Biochemist: The target is the thiamine biosynthesis protein ThiS from a Gammaproteobacteria bacterium: MQISVNGEEMEVSPGFTIGKLLNLLELTPERLAVEKNGMVISRKLLTKTTLEEGDKLEIVKAIGGG

The starting binder is this antibody Fv: VH: QVQLVQSGAEVKKPGASVKVSCKVSGYTITELDIHWVRQAPGKGLEWMGGFYFGYKAKIYAQKFQGRVTMTEDTSTDTAYMELSSLRSEDTAVYYCATLPRLGFDGDIPAPWGRGTLVTVSS VL: QSALTQPPSASGSPGQSVTISCTGTSSDGEDYDYVSWYQQHPGKAPKLMIYEDSKRPSGVPDRFSGSKSGNTASLTVSGLQAEDEADYYCSSLVAFKGVYVFGTGTKVTVL

In silico complex, binder last:
């Protein structure tokens, strides 16, 4: 399935999670903010949130926790 | 002992497609991440995309999006890169390679294939 | 748009040191995770010389050293030898995008 991360397209398997994506990108969740289709995903939900076809993710540094 | 063995040189006409193979020996392909990097004559290295097998994820450089397809055959431990709609600017040596990730163990080889020359001429 | 800029050439006499810079886009700090360096002799595939900014793989002599400060990485080849005459490329993963980029390349000549 196709997703977009910060404007870069990726092909991933069905059932792929945001947590698995962060591991692929060599990122740790405690210093990041993640938006999926314009909606912020809380840090607690990152490892549990499953991606779907056409999802658009924006990942940025998060300086002040929230 | 890990080797990446690439298919032989190809001559193509503009508008055609080329499919380059990369056979892994010494490891199974499921244990590696395979990247494709090209180099036009007299020019620098250009990353085209990578397959992260442990994640079952493929990332393509934006420049090649829509023209490049990376596939694999685990039964033969072979990765493939197919580039379509060839132009004369696609004339290059195409390498398959392993590239280090964070936490790379420097005692483990990071091999490159020897390269496959693809020439696009009318 | 991500880019790693290197000087097109560098030279030194045998026994001297040569330092090659690799500078990323300077839009607001580091755009690049962990720099690698590759050596490429004519007609050959590139060989990994440095990974994670300053670490050497097994078999690479300690006269090859890497460093990074801010958005600039450097490769230093000390005790320059004739076999060091080659092209050198930096490479990095672009932060938050998962794509790799190679530097513009530097031809090192041993005089």
């Amino acid at each position: 399935m196709q997703i977009s991360v910060n404007g870069e397209e990726m092909e991933v398997s069905p059932g792929f999670t945001i947590g698995k994506l962060l591991n692929l990108l060599e990122l740790t969740p405690e210093r990041l903010a993640v938006e999926k289709n314009g909606m912020v995903i809380s840090r607690k939900l990152l490892t549990k949130t499953t991606l779907e076809e056409g999802d658009k993710l924006e990942i940025v540094k998060a300086i002040g926790g929230g | 002992q890990v080797q990446l063995v690439q298919s032989g040189a190809e001559v193509k006409k503009p508008g055609a497609s080329v499919k380059v193979s990369c056979k892994v020996s010494g490891y199974t392909i499921t244990e590696l991440d395979i990247h494709w990097v090209r180099q036009a004559p007299g020019k620098g290295l250009e990353w085209m995309g990578g397959f992260y097998f442990g994640y079952k994820a493929k990332i393509y450089a934006q420049k090649f999006q829509g023209r490049v397809t990376m596939t694999e055959d685990t039964s033969t431990d072979t990765a493939y890169m197919e580039l379509s709609s060839l132009r004369s600017e696609d004339t290059a040596v195409y390498y398959c390679a392993t590239l280090p990730r964070l936490g790379f163990d420097g005692d483990i080889p990071a091999p490159w294939g020897r390269g496959t020359l693809v020439t696009v001429s009318s | 748009q991500s880019a790693l800029t290197q000087p097109p050439s560098a030279s030194g006499s045998p026994g001297q040191s040569v330092t090659i810079s690799c500078t990323g886009t300077s839009s607001d700090g580091e755009d690049y995770d962990y720099v690698s360096w590759y050596q490429q002799h004519p007609g050959k595939a590139p060989k990994l010389m440095i990974y994670e900014d300053s670490k050497r793989p097994s078999g690479v002599p300690d006269r090859f050293s890497g460093s990074k400060s801010g958005n600039t990485a450097s490769l230093t080849v000390s005790g320059l030898q004739a076999e060091d005459e080659a092209d050198y490329y930096c490479s990095s993963l672009v932060a938050f995008k998962g794509v790799y980029v190679f530097g513009t390349g530097t031809k090192v000549t041993v005089l």

Where does it sit?

Structural biologist: It lies across the target's helix at K20 to L25, the loop at E26 and L27, and strands carrying E8 to V12, L32 and I59 to K61. Antibody residues are marked heavy or light and numbered sequentially along each chain; unmarked residues are the target's. All structures and binding effects here are computed, not measured. Each candidate is compared with its parent, the best design so far.

Biochemist: Take heavy Y52→F, heavy A57→N and light G98→F. The tyrosine rests on L24, the alanine grazes E11, V12, F16 and L24, and the glycine grazes L25. How does predicted affinity compare?

Structural biologist: It falls short of the parent's. No reliable pose emerges. Enlarging two small residues may crowd the interface, but no single mutation can be blamed.

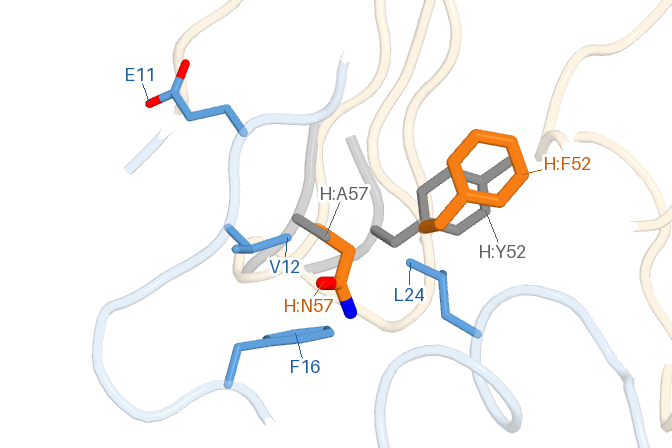
Heavy A57→N and Y52→F overlaid on the parent's pose near E11, V12, F16 and L24, with old side chains gray, new ones orange and target residues blue. Only one of the repeated predictions is pictured each time, with dashes for its possible hydrogen bonds; a bond that most other predictions lack is treated as absent in the text.

Biochemist: Heavy Y55 lies against F16, K20, N23 and L24 and hydrogen-bonds to the N23 backbone. Is modelled binding impaired by heavy Y55→G?

Structural biologist: No, it is predicted to be preserved. The glycine only brushes S13, and heavy R101 loses its salt bridge to E26. However, heavy F53 now covers F16, K20 and N23, so a neighboring ring probably compensates. The parent stays.

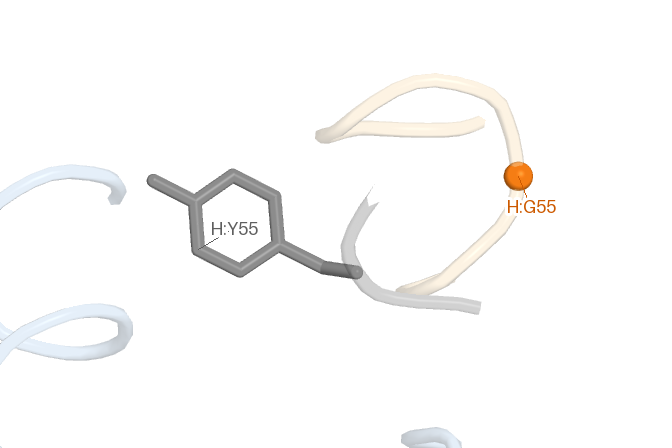
Heavy Y55→G, with the parent overlaid on the new pose and no target residue close enough to draw.

Biochemist: Heavy L102 hydrogen-bonds to E26 through its backbone. Is heavy L102→R expected to keep, gain or lose binding?

Structural biologist: It is expected to gain, and becomes the parent. The arginine keeps that bond, adds one to the E26 backbone and lies against the glutamate. A long, positive hydrogen-bond donor plausibly suits this acidic spot better than leucine.

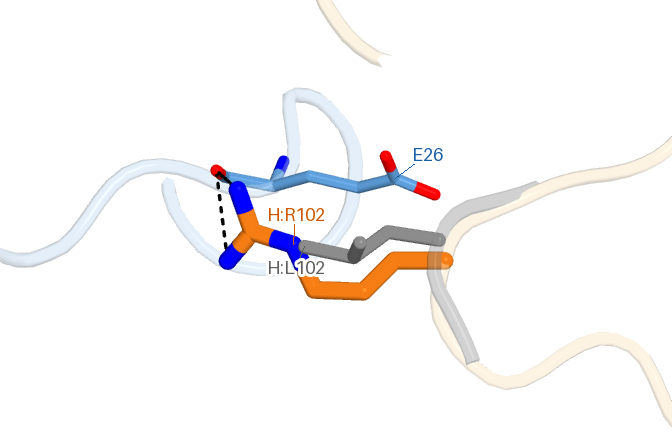
Heavy L102→R beside E26.

Biochemist: Light A95 has no steady contact with the target. How does light A95→R compare?

Structural biologist: It is predicted to outperform the parent and is carried forward. The arginine reaches L27, probably using the hydrocarbon part of its side chain to cover a leucine that alanine cannot reach. The gain comes despite light D33 now sitting near the like-charged E26.

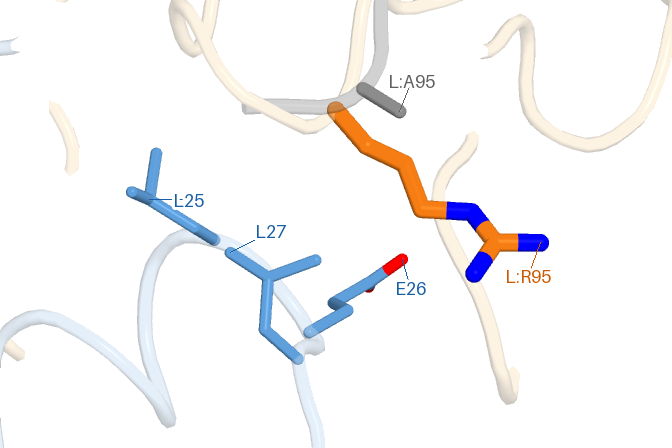
Light A95→R with L25, E26 and L27.

Biochemist: Heavy Y52 contacts L24, heavy I59 contacts M10, and light R95 contacts L27. Do heavy Y52→H, heavy I59→L and light R95→K together impair modelled binding?

Structural biologist: Yes, the prediction is weaker binding. Both heavy replacements keep their partners, but the lysine scarcely reaches L27. Heavy Y55 loses its bond to N23, heavy A57 leaves F16, and light F96 leaves V60. These similar side chains seem to loosen the fit collectively.

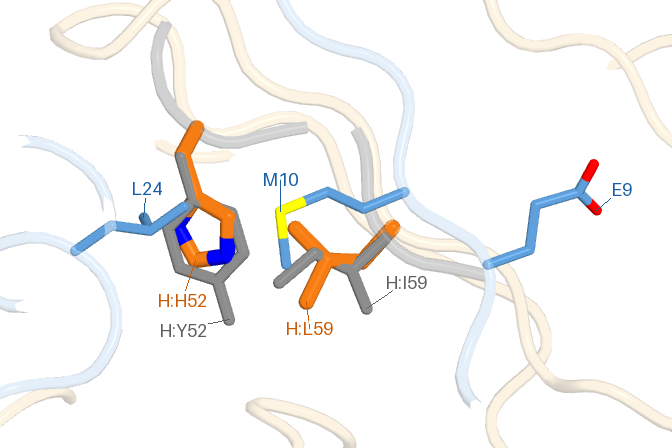
Heavy I59→L and Y52→H with E9, M10 and L24.

Biochemist: Consider heavy Y52→V, Y55→W and K56→M. Heavy Y52 meets L24, heavy Y55 covers F16 and the helix, and heavy K56 skims E11 to S13. Should binding hold, rise or fall in the model?

Structural biologist: It is expected to fall sharply, and there is no trustworthy pose. Shrinking one aromatic residue while enlarging another may spoil the fit against the helix, though the effects cannot be separated.

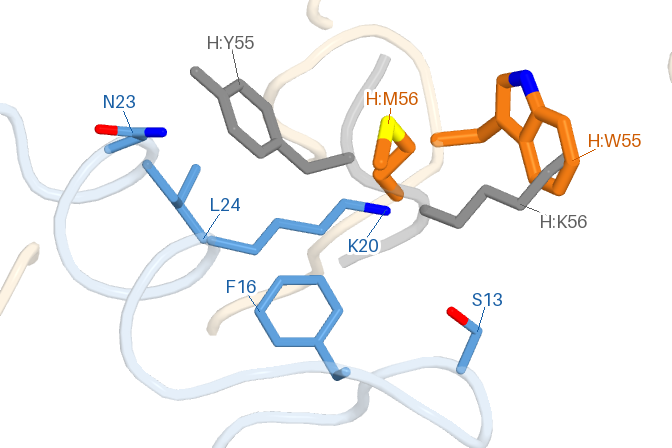
Heavy Y55→W and K56→M overlaid on the parent's pose near S13, F16, K20, N23 and L24.

Biochemist: What about heavy Y55→L with light V99→I? The tyrosine covers that same patch, and the valine rests on E8.

Structural biologist: Predicted affinity is below the parent's. The leucine keeps N23 and L24 but gives up F16, K20 and the hydrogen bond, while the isoleucine hardly meets E8. New contacts from heavy K56 to S13, heavy I59 to L24 and heavy R101 to N23 apparently cannot make up for this.

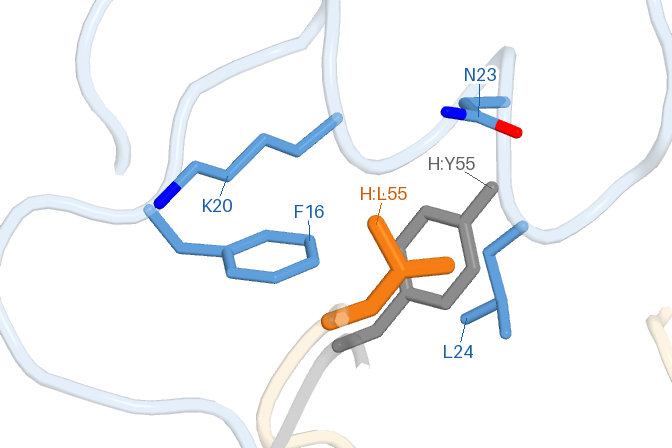
Heavy Y55→L with F16, K20, N23 and L24.

Biochemist: Now heavy Y55→L comes with light R95→F, replacing the arginine on L27. Does modelled binding suffer?

Structural biologist: Yes, the predicted loss is large. The leucine again misses F16 and K20. The phenylalanine still contacts L27, but light F96 loses V60. The steeper drop suggests that hydrophobic contact alone cannot replace light R95, whose charge or flexibility may matter, although that mutation is not isolated.

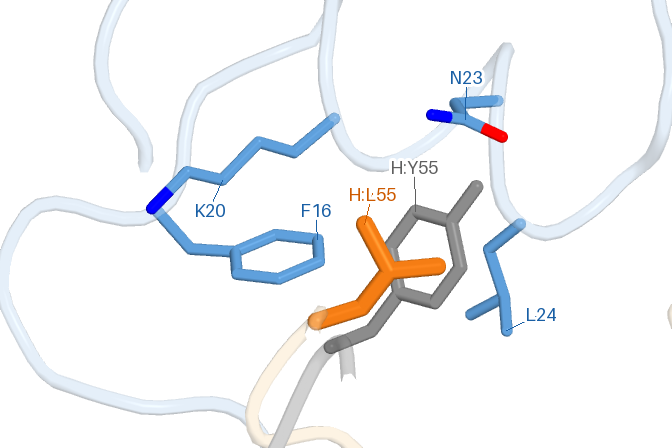
Heavy Y55→L in this candidate, with F16, K20, N23 and L24.

Biochemist: Heavy I59 sits on M10, while heavy R101 bonds to the L24 backbone and forms a salt bridge with E26. What is expected of heavy I59→F with R101→V?

Structural biologist: Much weaker binding is expected, with no dependable pose. Valine cannot supply arginine's charge or side-chain hydrogen bonds, and phenylalanine may be too bulky beside M10. Either could be responsible.

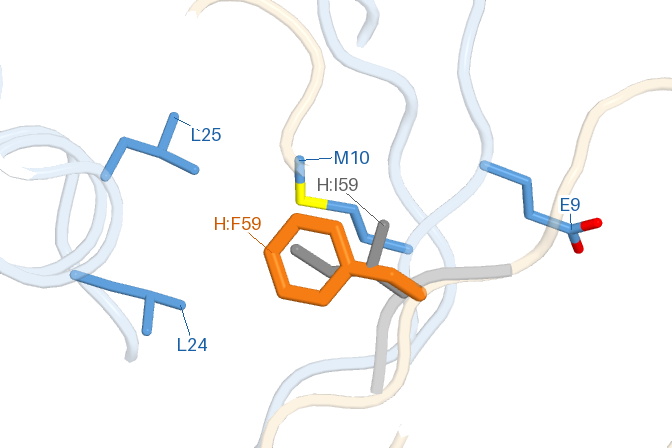
Heavy I59→F near E9, M10, L24 and L25.

Biochemist: Neither heavy D33 nor light L93 holds a steady target contact. How does heavy D33→N with light L93→R compare?

Structural biologist: It beats the parent in predicted affinity and replaces it. The asparagine stays out of contact, but light R93 forms a salt bridge with E26 and bonds to the L25 backbone. Light Y34 also bonds to E26, and heavy R101 to the N23 backbone, while heavy Y55 loses its N23 bond and light F96 loses V60. Better pairing around E26 is a plausible cause, though removing the aspartate's charge may help too.

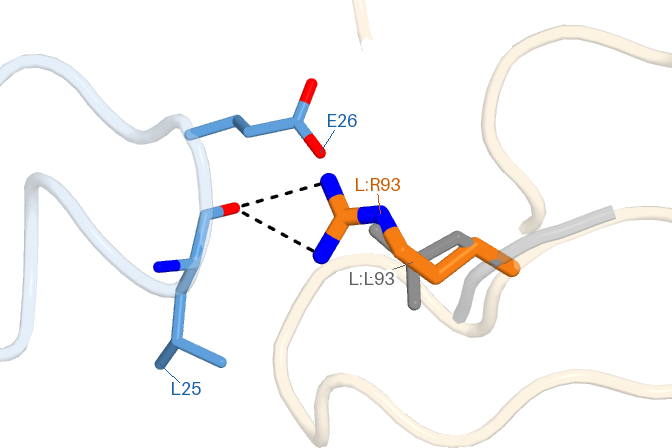
Light L93→R with L25 and E26.

Biochemist: Heavy L99 and G103 lack steady contacts, and light K97 lies against N6 and E8. Is modelled binding impaired by heavy L99→F, heavy G103→D and light K97→R?

Structural biologist: Not at all; it is predicted to improve, making this the parent. Light R97 keeps both partners and adds a salt bridge to E8. Light F96 regains V60, though light Y34 no longer packs against E26. Arginine's broad charged tip may pair better with E8, but the heavy mutations, still out of contact, could contribute by shaping their loop.

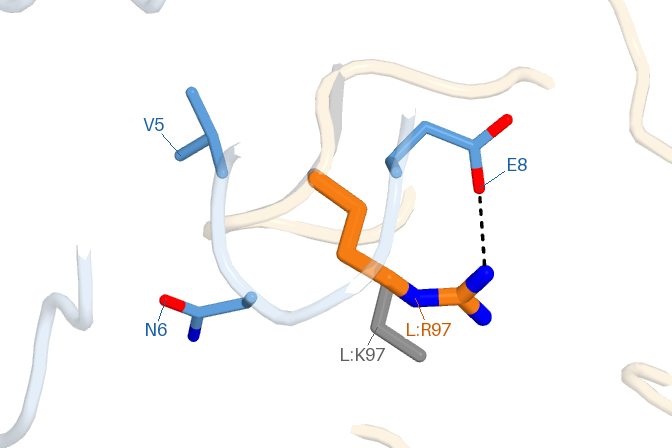
Light K97→R with V5, N6 and E8.

Biochemist: Light G98 only grazes L25. Is light G98→W expected to keep, gain or lose binding?

Structural biologist: It is expected to lose binding. Tryptophan reaches V5, N6, M10, L25, L27 and the target's I59, yet light F96 comes off L27, heavy A57 comes off F16, and light R93 loses its packing on E26. The large ring seems to win its contacts by disturbing existing ones.

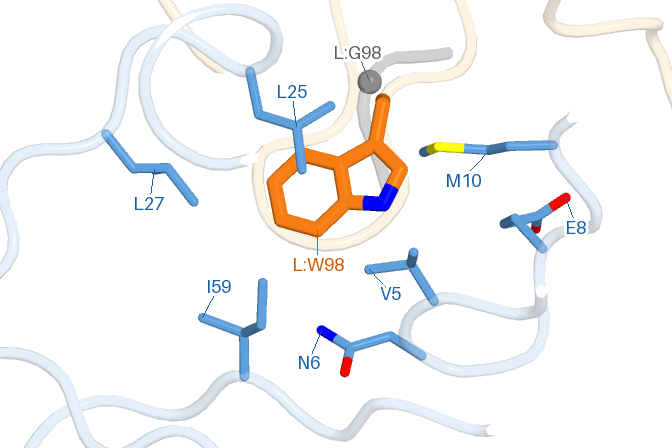
Light G98→W among the target's V5, N6, E8, M10, L25, L27 and I59.

Biochemist: Take heavy F104→Y and D105→E, both without steady contacts, plus light V99→S, where valine rests on E8. How does that compare?

Structural biologist: It closely matches the parent in predicted affinity, and is not kept. The heavy positions remain out of contact. The serine and the light G98 backbone hydrogen-bond to E8, perhaps an even trade for the valine's packing.

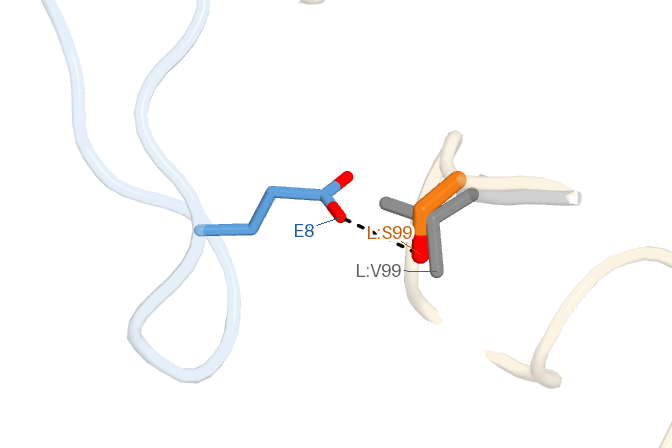
Light V99→S beside E8.

Biochemist: Heavy Y55 still lies against F16, K20, N23 and L24. Does heavy Y55→D impair modelled binding?

Structural biologist: Yes, the predicted damage is severe. Aspartate contacts only F16, and light Y34 loses its bond to E26. No salt bridge to K20 appears. Unlike with glycine, heavy F53 does not step in, and a charge beside this largely hydrophobic patch is probably costly.

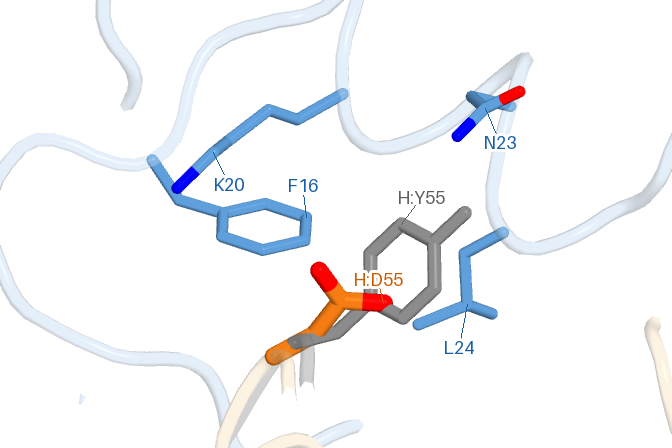
Heavy Y55→D with F16, K20, N23 and L24.

Biochemist: Light V94 makes no steady target contact. What is expected of light V94→L?

Structural biologist: Binding is expected to hold, so the parent stays. Leucine finds no partner either. The light R97 salt bridge to E8 disappears, as does packing by heavy A57 on F16 and light R93 on E26; the contacts don't explain why that costs so little.

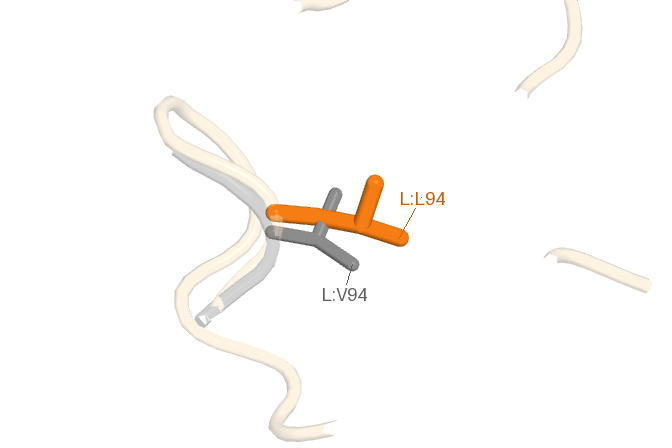
Light V94→L, with no target residue close enough to draw.

Biochemist: Heavy I108 also lacks a steady contact. How does heavy I108→Y compare?

Structural biologist: Its predicted affinity is about the same, and it is not adopted. The tyrosine doesn't engage the target, which probably explains the indifference.

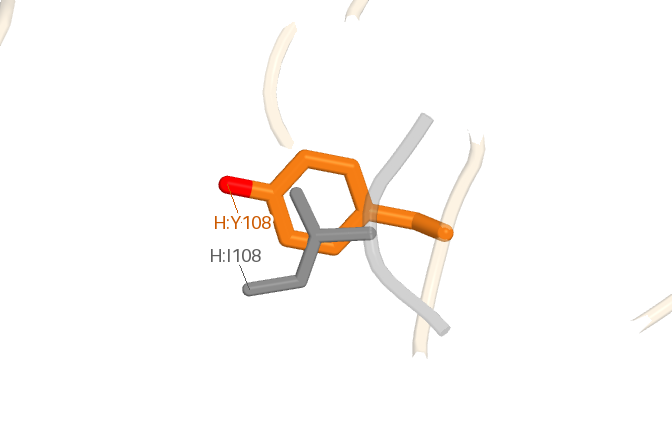
Heavy I108→Y, with no target residue near enough to show.

Biochemist: Is modelled binding impaired by heavy E31→D with light V99→S? The glutamate has no steady contact, and the valine sits on E8.

Structural biologist: No, it is predicted to be maintained, and the parent stays. The aspartate makes no steady contact. Serine and the light G98 backbone again bond to E8, while light R97 swaps its salt bridge for a bond to the N6 backbone. These exchanges seem to cancel.

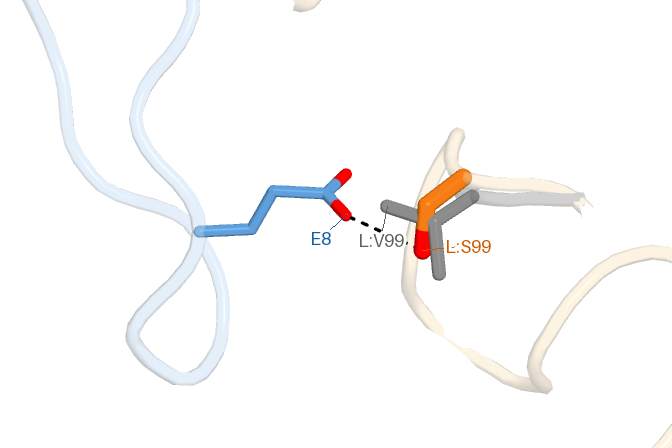
Light V99→S in this candidate, beside E8.

Biochemist: Which design comes out best overall?

Structural biologist: The one carrying heavy D33→N, L99→F, L102→R and G103→D with light L93→R, A95→R and K97→R. It has a confidently modelled interface and is predicted to bind far better than the start.

Its sequence is: VH: QVQLVQSGAEVKKPGASVKVSCKVSGYTITELNIHWVRQAPGKGLEWMGGFYFGYKAKIYAQKFQGRVTMTEDTSTDTAYMELSSLRSEDTAVYYCATFPRRDFDGDIPAPWGRGTLVTVSS VL: QSALTQPPSASGSPGQSVTISCTGTSSDGEDYDYVSWYQQHPGKAPKLMIYEDSKRPSGVPDRFSGSKSGNTASLTVSGLQAEDEADYYCSSRVRFRGVYVFGTGTKVTVL

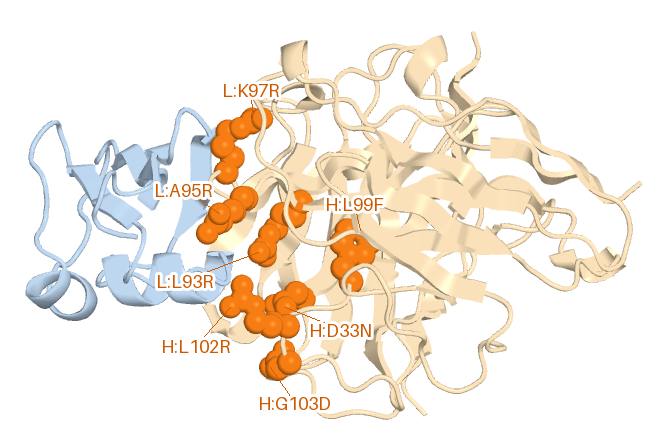
The final complex, with the target pale blue, the binder pale orange and side chains changed from the start as orange spheres.

Biochemist: So what does this target want from a binder?

Structural biologist: The predictions favor arginines around the E26 loop: heavy R101 and light R93 for salt bridges, heavy R102 for hydrogen bonds, and light R95 against L27. Only heavy R102 and light R95 show their benefit as single mutations. Charge pairs continue with light R97 at E8, light D31 at K61, and heavy K58 at E11, where the backbones also bond.

They also favor keeping aromatic cover on the helix and F16, supplied by heavy Y52 and Y55, along with heavy I59 on M10 and light F96 on L27, L32 and the target's I59 to K61. Light position 99 appears to accept valine or serine beside E8.

They argue against an acid at heavy 55, bulk at light 98 and, less certainly, replacing heavy R101 or light R95. Extra contacts seem to help only when the existing fit survives.